# Shaping an antibody Fv against human neudesin

This site on the cytochrome b5 heme-binding domain of human neudesin posed a mixed chemical problem. Aromatic and aliphatic side chains lay beside a helix rich in charged, mostly acidic residues, so a binder had to cover greasy surface while accommodating charges that are costly to take out of water. Every structure and outcome described here was computed, and none was measured.

Target sequence: VRLFTEEELARYGGEEEDQPIYLAVKGVVFDVTSGKEFYGRGAPYNALTGKDSTRGVAKMSLDPADLTHDTTGLTAKELEALDEVF

Starting Fv: VH: QVQLVQSGAEVKKPGASVKVSCKASGYTSTGPYMNWVRQAPGQGLEWMGDIHLKSGSTQYDKKFQGRVTMTRDTSISTAYMELSRLRSDDTAVYYCARLLYNLETDLWADVWGQGTTVTVSS VL: DIQMTQSPSFLSASVGDRVTITCRASQGIEKRLAWYQQKPEKAPKRLIYAANLLDSGVPSRFSGSGSGTEFTLTISSLQPEDFATYYCQQDYDDIWTFGQGTKLEIK

Backbone model:
């Protein structure tokens, strides 16, 4: 298991074509490079990459305030959405 | 890709029950809920309720509380909606629908069944 | 209970026109709003979710905006295949509530 600091993870936000694309959900880092049509530079879900985007994934949100690991106030259905990712 | 395939059209008399099935096929993702929506002729979309596919827990719109039962059989990837004590205004197309969550493809995909026409006539 | 009101209920427009359909929620729903397109005898197809996120494969002439209580669906240059009924849908309170629909006819 490779551990990423926030700074290290931020390097894999799809800005560089020759780098893998990572995002974290509930502290687990996923390699989403094969999904670059969704996660790559300029792609619809790029905002989720390079960070722990737990809240955004659960809420179906790309709002800046939701691009965080914080699960405070998530509903049961939003928390269930996180479990489906694994 | 996931497809939802529903059972065929039904003709029922007032007072009867109908049970519509919705089978998931293709390479499955596990989305947590199946929703049921109906549409009477010439009218809008009406949510009936949902079922949590793993636990079987249900939530029904109050309009249908007491007449609708949603179940599932996970061994055959099929959900069911049963509506009892049918009346003529239950004539509608009934849809199943679910959200999918998959980081490797379209993260928040939406899938609907083809619809099942239920006609209630005396 | 959250109510969703669409306007207009009926709209007639020509190919190439810019069309706007609005949806109002009876209380704030943040961005928990989707837009569906439904053609005769077909299941609804989601076009937009989270107020402004375009579904995969949906033409870029479709766009959504809004937050809170007021939302719009815009078709920037209407095409013949856009003849359909459009519904907004909220899920803020963990149930689904649809607007009454907007029927779009193309001249």
């Amino acid at each position: 298991v490779r551990l990423f600091t926030e700074e290290e993870l931020a390097r894999y936000g799809g800005e560089e074509e020759d780098q893998p694309i990572y995002l974290a959900v509930k502290g687990v880092v996923f390699d989403v490079t094969s999904g670059k049509e969704f996660y790559g530079r300029g792609a619809p879900y790029n905002a989720l990459t390079g960070k722990d985007s737990t809240r955004g994934v659960a809420k179906m949100s790309l709002d800046p305030a939701d691009l965080t690991h914080d699960t405070t106030g998530l509903t049961a259905k939003e928390l269930e959405a996180l479990d489906e990712v694994f | 890709q996931v497809q939802l395939v529903q059972s065929g059209a039904e003709v029922k008399k007032p007072g009867a029950s109908v049970k519509v099935s919705c089978k998931a096929s293709g390479y499955t993702s596990t989305g947590p809920y199946m929703n049921w929506v109906r549409q009477a002729p010439g009218q809008g979309l009406e949510w009936m309720g949902d079922i949590h596919l793993k636990s079987g827990s249900t939530q029904y719109d109050k309009k249908f509380q007491g007449r609708v039962t949603m179940t599932r059989d996970t061994s055959i990837s099929t959900a069911y909606m049963e509506l009892s004590r049918l009346r003529s205004d239950d004539t509608a197309v009934y849809y199943c629908a679910r959200l999918l969550y998959n980081l490797e493809t379209d993260l928040w995909a939406d899938v609907w069944g083809q619809g099942t026409t239920v006609t209630v006539s005396s | 209970d959250i109510q969703m009101t669409q306007s207009p209920s009926f709209l007639s427009a020509s190919v190439g026109d810019r069309v706007t359909i609005t949806c109002r929620a009876s209380q704030g729903i943040e961005k928990r709003l989707a837009w569906y397109q439904q053609k005769p005898e077909k299941a609804p197809k989601r076009l937009i979710y989270a107020a402004n996120l375009l579904d995969s494969g949906v033409p870029s002439r479709f766009s959504g905006s809004g937050s809170g209580t007021e939302f719009t669906l815009t078709i920037s240059s209407l095409q013949p295949e856009d003849f359909a009924t459009y519904y907004c849908q909220q899920d803020y309170d963990d149930i689904w509530t649809f607007g009454q629909g907007t029927k779009l006819e193309i001249k």

Residues are numbered sequentially along each chain, not by an antibody scheme, and VH and VL mark the binder's heavy and light chains. Each trial made one mutation in the working design, the best design up to that point.

## 1. VH Y101L

VH Y101, in CDR-H3, rested against target A81 and E84. With Y101L present, the binder's predicted hold on the target stayed about the same, and tyrosine was retained. Leucine kept both contacts, reached target V57 and V85, and made a backbone hydrogen bond to E84. Losses elsewhere, including the hydrogen bond from VH H52 to target E80, may have offset these gains.

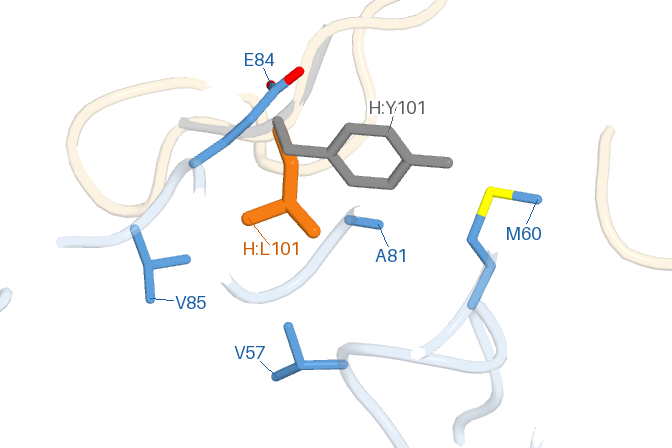
VH Y101L, with the old side chain in gray, the new one in orange, and target V57, M60, A81, E84 and V85 in blue. Throughout, dashed lines are the polar contacts of just the one model drawn; a bond that most other predictions lack is treated as absent in the text.

## 2. VH Y33D

VH Y33, in CDR-H1, lay against target K77. The Y33D variant was predicted to perform on par with the working design and was set aside. Aspartate formed a salt bridge with K77, apparently an even trade for packing, perhaps because both charges had to shed water to pair.

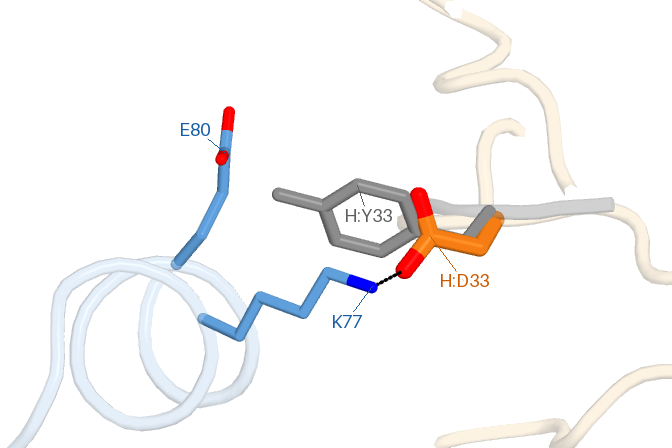
VH Y33D beside target K77 and E80.

## 3. VL L53V

VL L53, in CDR-L2, touched target L62. Introduced into the working design, L53V produced a loss in predicted binding, so leucine stayed. Valine still touched L62, and other VL residues gained contacts, leaving no obvious cause. The shorter, beta-branched side chain may have fitted less snugly.

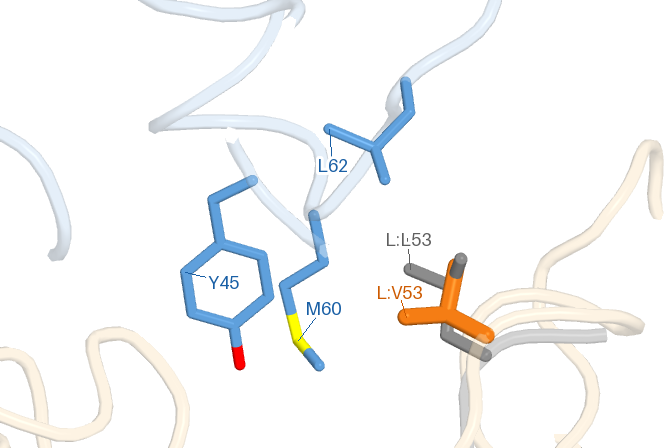
VL L53V with target Y45, M60 and L62.

## 4. VH P32K

VH P32, in CDR-H1, sat against target E84. With P32K included, the binder was expected to track the working design closely, and the mutation was not kept. Lysine lay against target E80 without forming a salt bridge. Elsewhere, VH R98 gained a bridge to target E84 while VL E30 lost one to target K59, changes that may have cancelled.

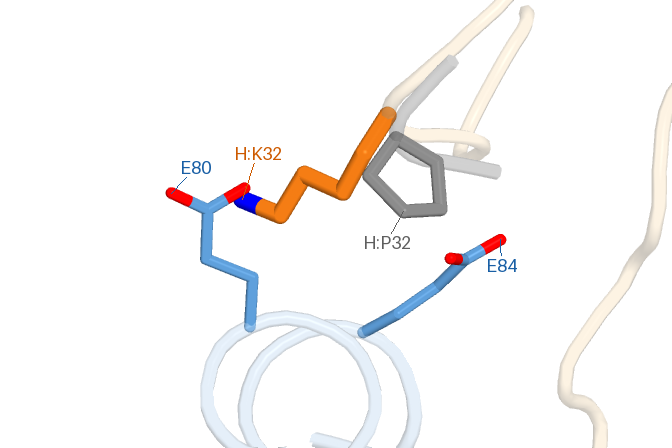
VH P32K near target E80 and E84.

## 5. VH H52R

VH H52, in CDR-H2, made a hydrogen bond to target E80. Computationally, the binder carrying H52R bound slightly more favorably than the working design and took its place. Arginine both packed against E80 and formed a salt bridge with it. Its reach and dependable positive charge probably suited the carboxylate better than a mostly neutral histidine did.

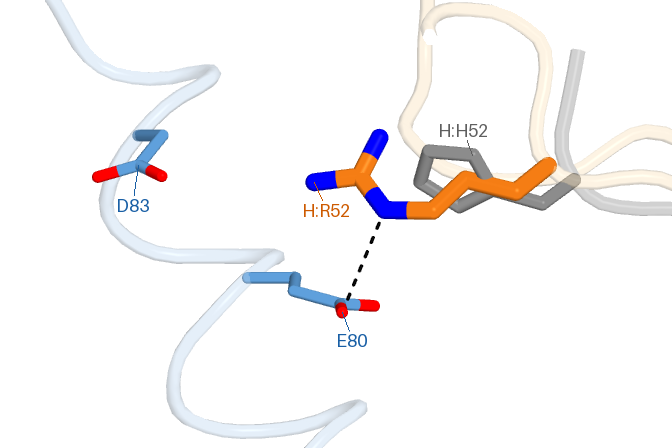
VH H52R with target E80 and D83.

## 6. VH P32Y

VH P32 still contacted target E84. With P32Y present, the binder's predicted hold tightened, and the mutation was carried forward alongside H52R. Tyrosine spread across target E80, A81 and E84 and added a backbone hydrogen bond to E84. The small alanine probably left room for a flat ring to settle between the glutamates, which lay about a helical turn apart.

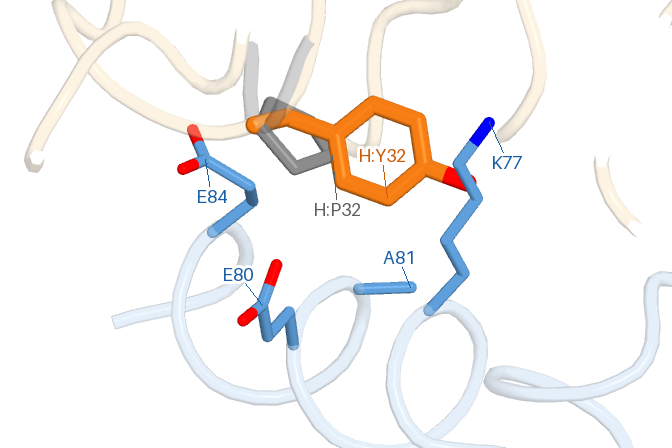
VH P32Y beside target K77, E80, A81 and E84.

## 7. VH Y101F

In the working design, VH Y101 now touched target M60 and A81. The Y101F variant performed slightly better in the predictions and became the working design. Phenylalanine kept those contacts and added target E84, while VL Y49 came against M60. Removing the hydroxyl may have eased the ring's fit among nonpolar neighbors.

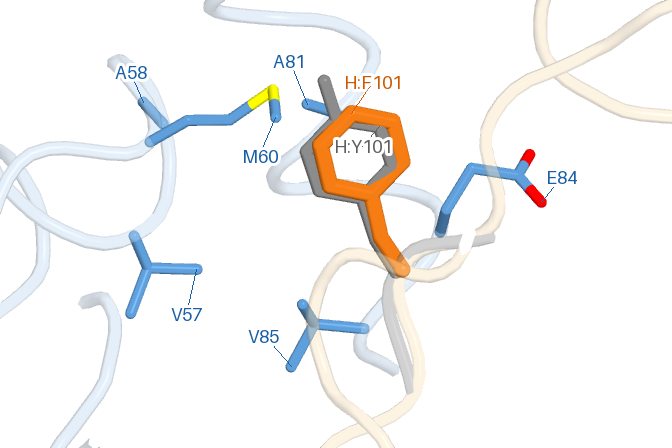
VH Y101F among target V57, M60, A81, E84 and V85.

## 8. VH W108V

VH W108, in CDR-H3, contacted target Y45, L48, V57, M60 and L62 and made a hydrogen bond to the V57 backbone. Introducing W108V produced essentially no net change in predicted binding, and tryptophan stayed. Valine retained only M60, although VH L103 reached target V57 and VH E104 gained a backbone hydrogen bond to target S34. The contacts did not readily explain why so much packing could be spared.

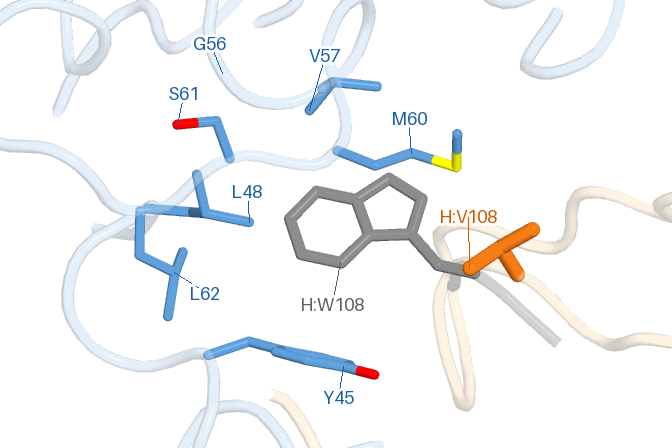
VH W108V with target Y45, L48, V57, M60 and L62.

## 9. VH Y32K

VH Y32 covered target E80, A81 and E84, with a backbone hydrogen bond to E84. With Y32K included, the binder was predicted to underperform the working design by a wide margin, so tyrosine remained. Lysine kept only A81, and VH S29 lost its hydrogen bond to E84. A flexible cation seemed a poor substitute for the broad ring, even among acids.

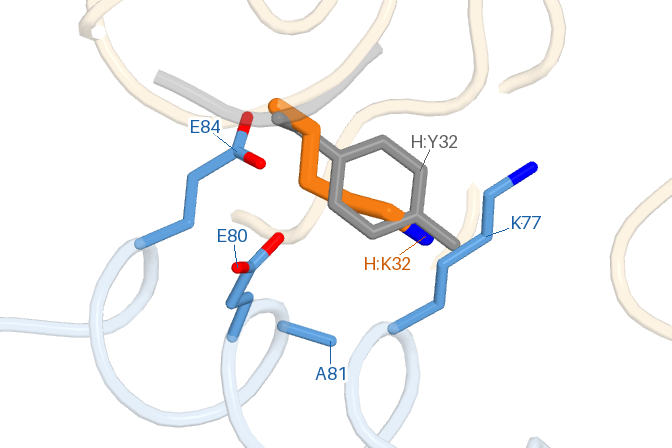
VH Y32K near target K77, E80, A81 and E84.

## 10. VL R32D

VL R32, in CDR-L1, formed a salt bridge with target E78 but also lay near the like charge of target K59. Computationally, the binder carrying R32D bound comparably to the working design, which stood unchanged. Aspartate found no lasting partner on the target. Giving up an attraction and a repulsion together plausibly left the balance level.

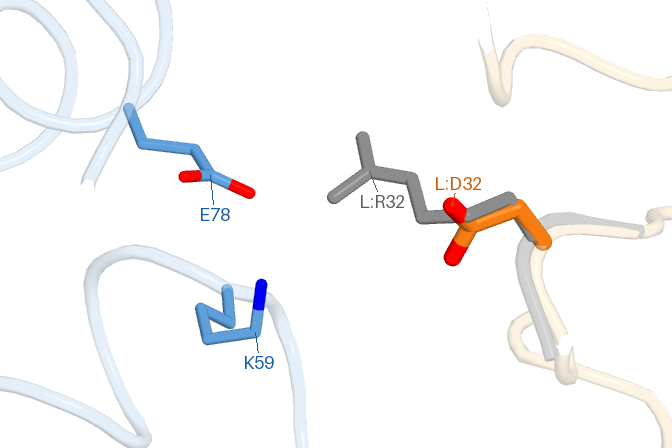
VL R32D with target K59 and E78.

## 11. VH F101I

VH F101 rested on target M60, A81 and E84. With F101I present, the modelled grip on the target held roughly steady, and phenylalanine was retained. Isoleucine touched A81 and E84 but not M60. Together with the earlier leucine variant, this suggested that hydrophobic bulk was enough here and a ring was optional.

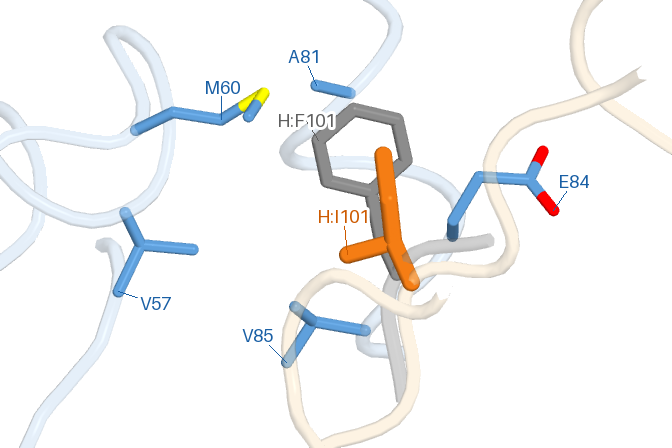
VH F101I among target V57, M60, A81, E84 and V85.

## 12. VH Y32R

VH Y32 lay across target E80, A81 and E84. Against the target, the Y32R variant was predicted to perform far worse than the working design and was discarded. Arginine shifted to target D83 and E84, hydrogen bonding to their backbone and forming a salt bridge with E84. These polar links apparently could not repay the lost packing against E80 and A81 or the lost bond from VH S29 to E84.

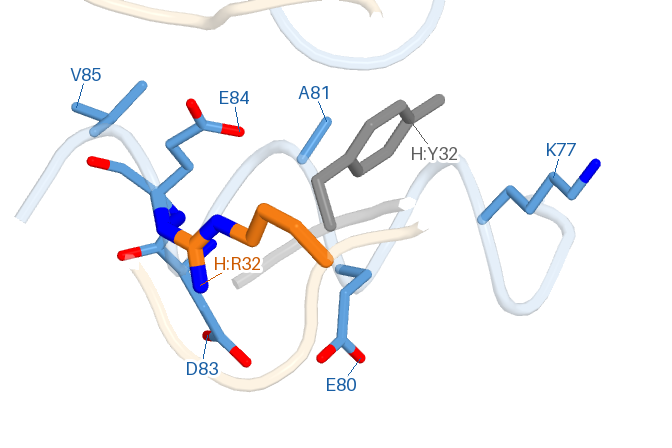
VH Y32R beside target E80, A81, D83 and E84.

## 13. VH Y32P

This mutation restored the starting proline in place of VH Y32, which spanned target E80, A81 and E84. Introduced into the working design, Y32P produced a loss in computed binding and was dropped. Proline touched only E84, and VH F101 lost its contact with that residue. The reversal supported the inference that tyrosine's wider coverage mattered.

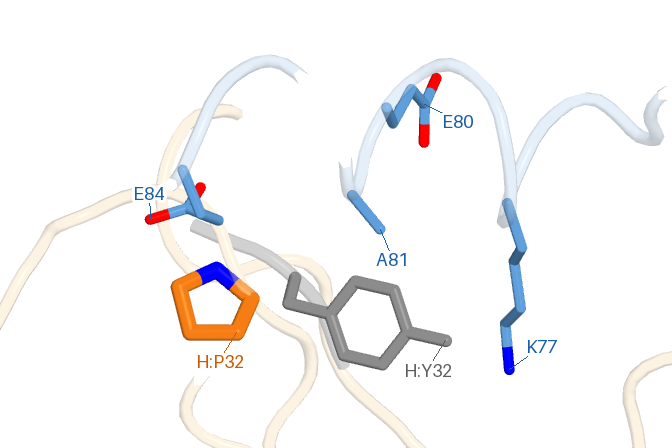
VH Y32P with target K77, E80, A81 and E84.

## 14. VH L107F

VH L107, in CDR-H3, nestled against target Y45 and V57. As long as L107F was included, the binder was expected to underperform the working design, so leucine stayed. Phenylalanine added target L48 and a backbone hydrogen bond to Y45. However, VH F101, L103 and D106 lost contact with target M60, L23 and F38, respectively, suggesting that the ring displaced other parts of the loop.

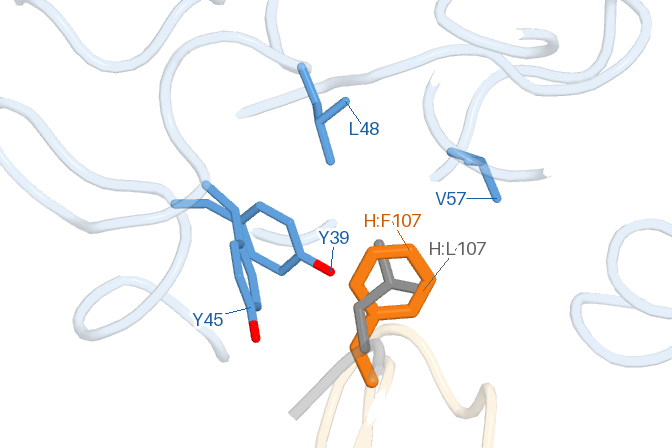
VH L107F near target Y39, Y45, L48 and V57.

## 15. VH L107M

VH L107, still against target Y45 and V57, was next changed to methionine. Computationally, the binder carrying L107M bound less favorably than the working design and was set aside. Methionine kept both contacts and reached target Y39, but VH F101 again lost target M60. Leucine's compact shape may have supported the loop better than either longer replacement.

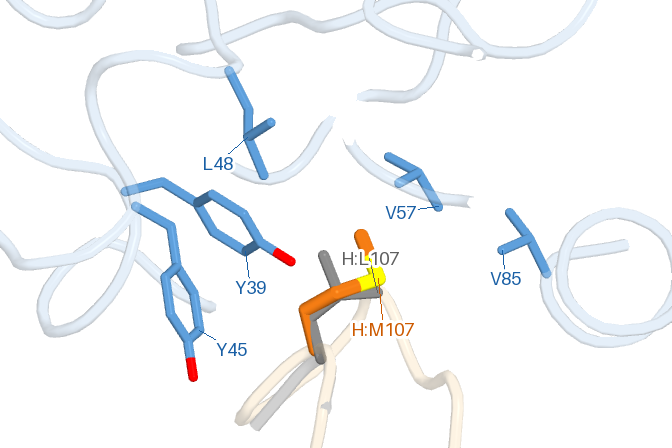
VH L107M with target Y39, Y45, L48, V57 and V85.

## 16. VH W108M

VH W108 spanned target Y45, L48, V57, M60 and L62. With W108M present, the binder's predicted hold loosened, and tryptophan was kept. Methionine touched only M60 and lacked the hydrogen bond to the V57 backbone, but valine had given up the same contacts with little effect. One possible distinction was that VH F101 lost target M60 here, though the tolerated F101I had lacked that contact too, so the cause remained unclear.

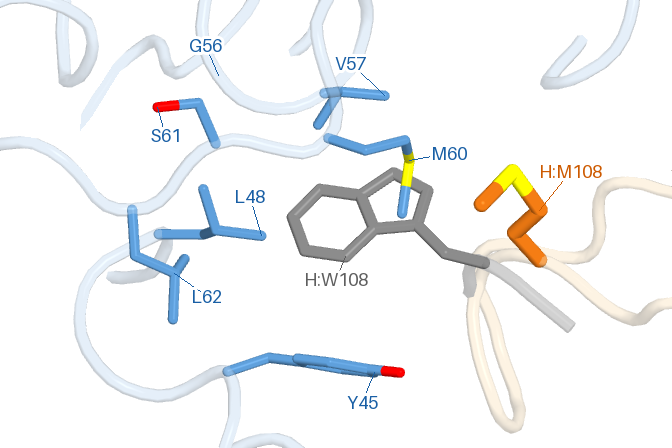
VH W108M among target Y45, L48, V57, M60 and L62.

## 17. VH Q59W

VH Q59, in CDR-H2, only grazed target K77. The Q59W variant performed on par with the working design in the predictions and was not adopted. Tryptophan made no persistent contact with the target, probably because the position was too peripheral to use the extra surface.

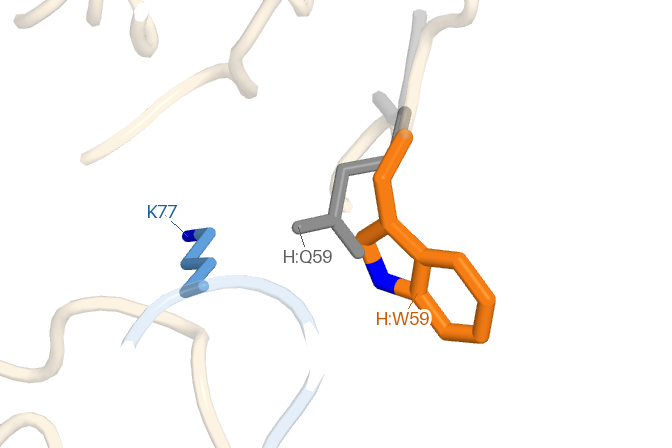
VH Q59W near target K77.

## 18. VH L99Y

VH L99, in CDR-H3, leaned on target M60. Introducing L99Y produced no appreciable change in predicted binding, and leucine remained. Tyrosine had no consistent target contact, and VH Y32 lost its contacts with target E84. New interactions from VH W108 to target Y45 and S61 may have compensated.

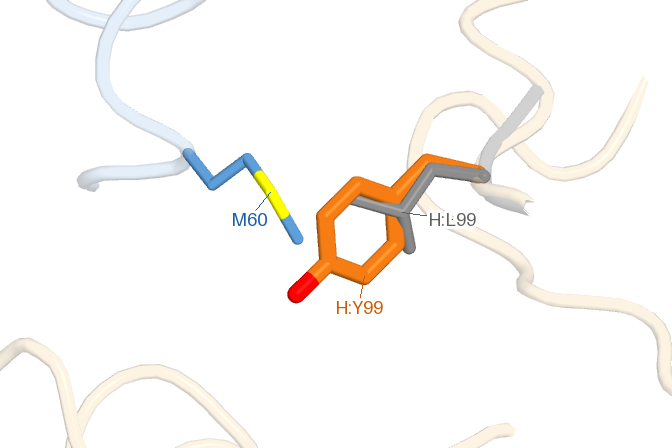
VH L99Y beside target M60.

## The final design

The best design was the one from trial 7, carrying VH P32Y, H52R and Y101F with VL unchanged. It was predicted to bind far better than the starting Fv, and its interface was modelled with confidence.

Final Fv: VH: QVQLVQSGAEVKKPGASVKVSCKASGYTSTGYYMNWVRQAPGQGLEWMGDIRLKSGSTQYDKKFQGRVTMTRDTSISTAYMELSRLRSDDTAVYYCARLLFNLETDLWADVWGQGTTVTVSS VL: DIQMTQSPSFLSASVGDRVTITCRASQGIEKRLAWYQQKPEKAPKRLIYAANLLDSGVPSRFSGSGSGTEFTLTISSLQPEDFATYYCQQDYDDIWTFGQGTKLEIK

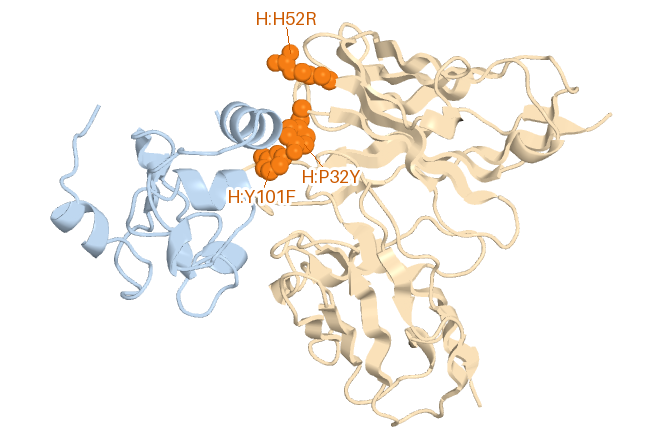
The whole final complex, with the target in pale blue, the binder in pale orange and the side chains that differ from the start as orange spheres.

## What this target wants from a binder

Along the acidic helix, the predictions favored tyrosine at VH 32, covering target E80, A81 and E84, and more modestly arginine at VH 52, pairing with E80. Positive charge depended on placement, since lysine or arginine in place of VH Y32 caused the largest predicted losses. VH D50 and R98 also formed salt bridges with target K77 and E84, respectively, but were never varied.

CDR-H3 covered most of the hydrophobic surface. The predictions favored a bulky nonpolar residue at VH 101, with phenylalanine slightly ahead of tyrosine, and leucine over phenylalanine or methionine at VH 107. At VH 108, tryptophan made broad contact and valine was tolerated, whereas methionine was disfavored. VH L103, against target L23, F30 and V85, went untested. At VL 53, leucine was preferred to valine beside target L62.

The mutations at VH 33, 59 and 99 and at VL 32 made little predicted difference. Overall, the predictions favored side chains that fitted the local shape, and argued against adding charge or bulk at the expense of existing packing.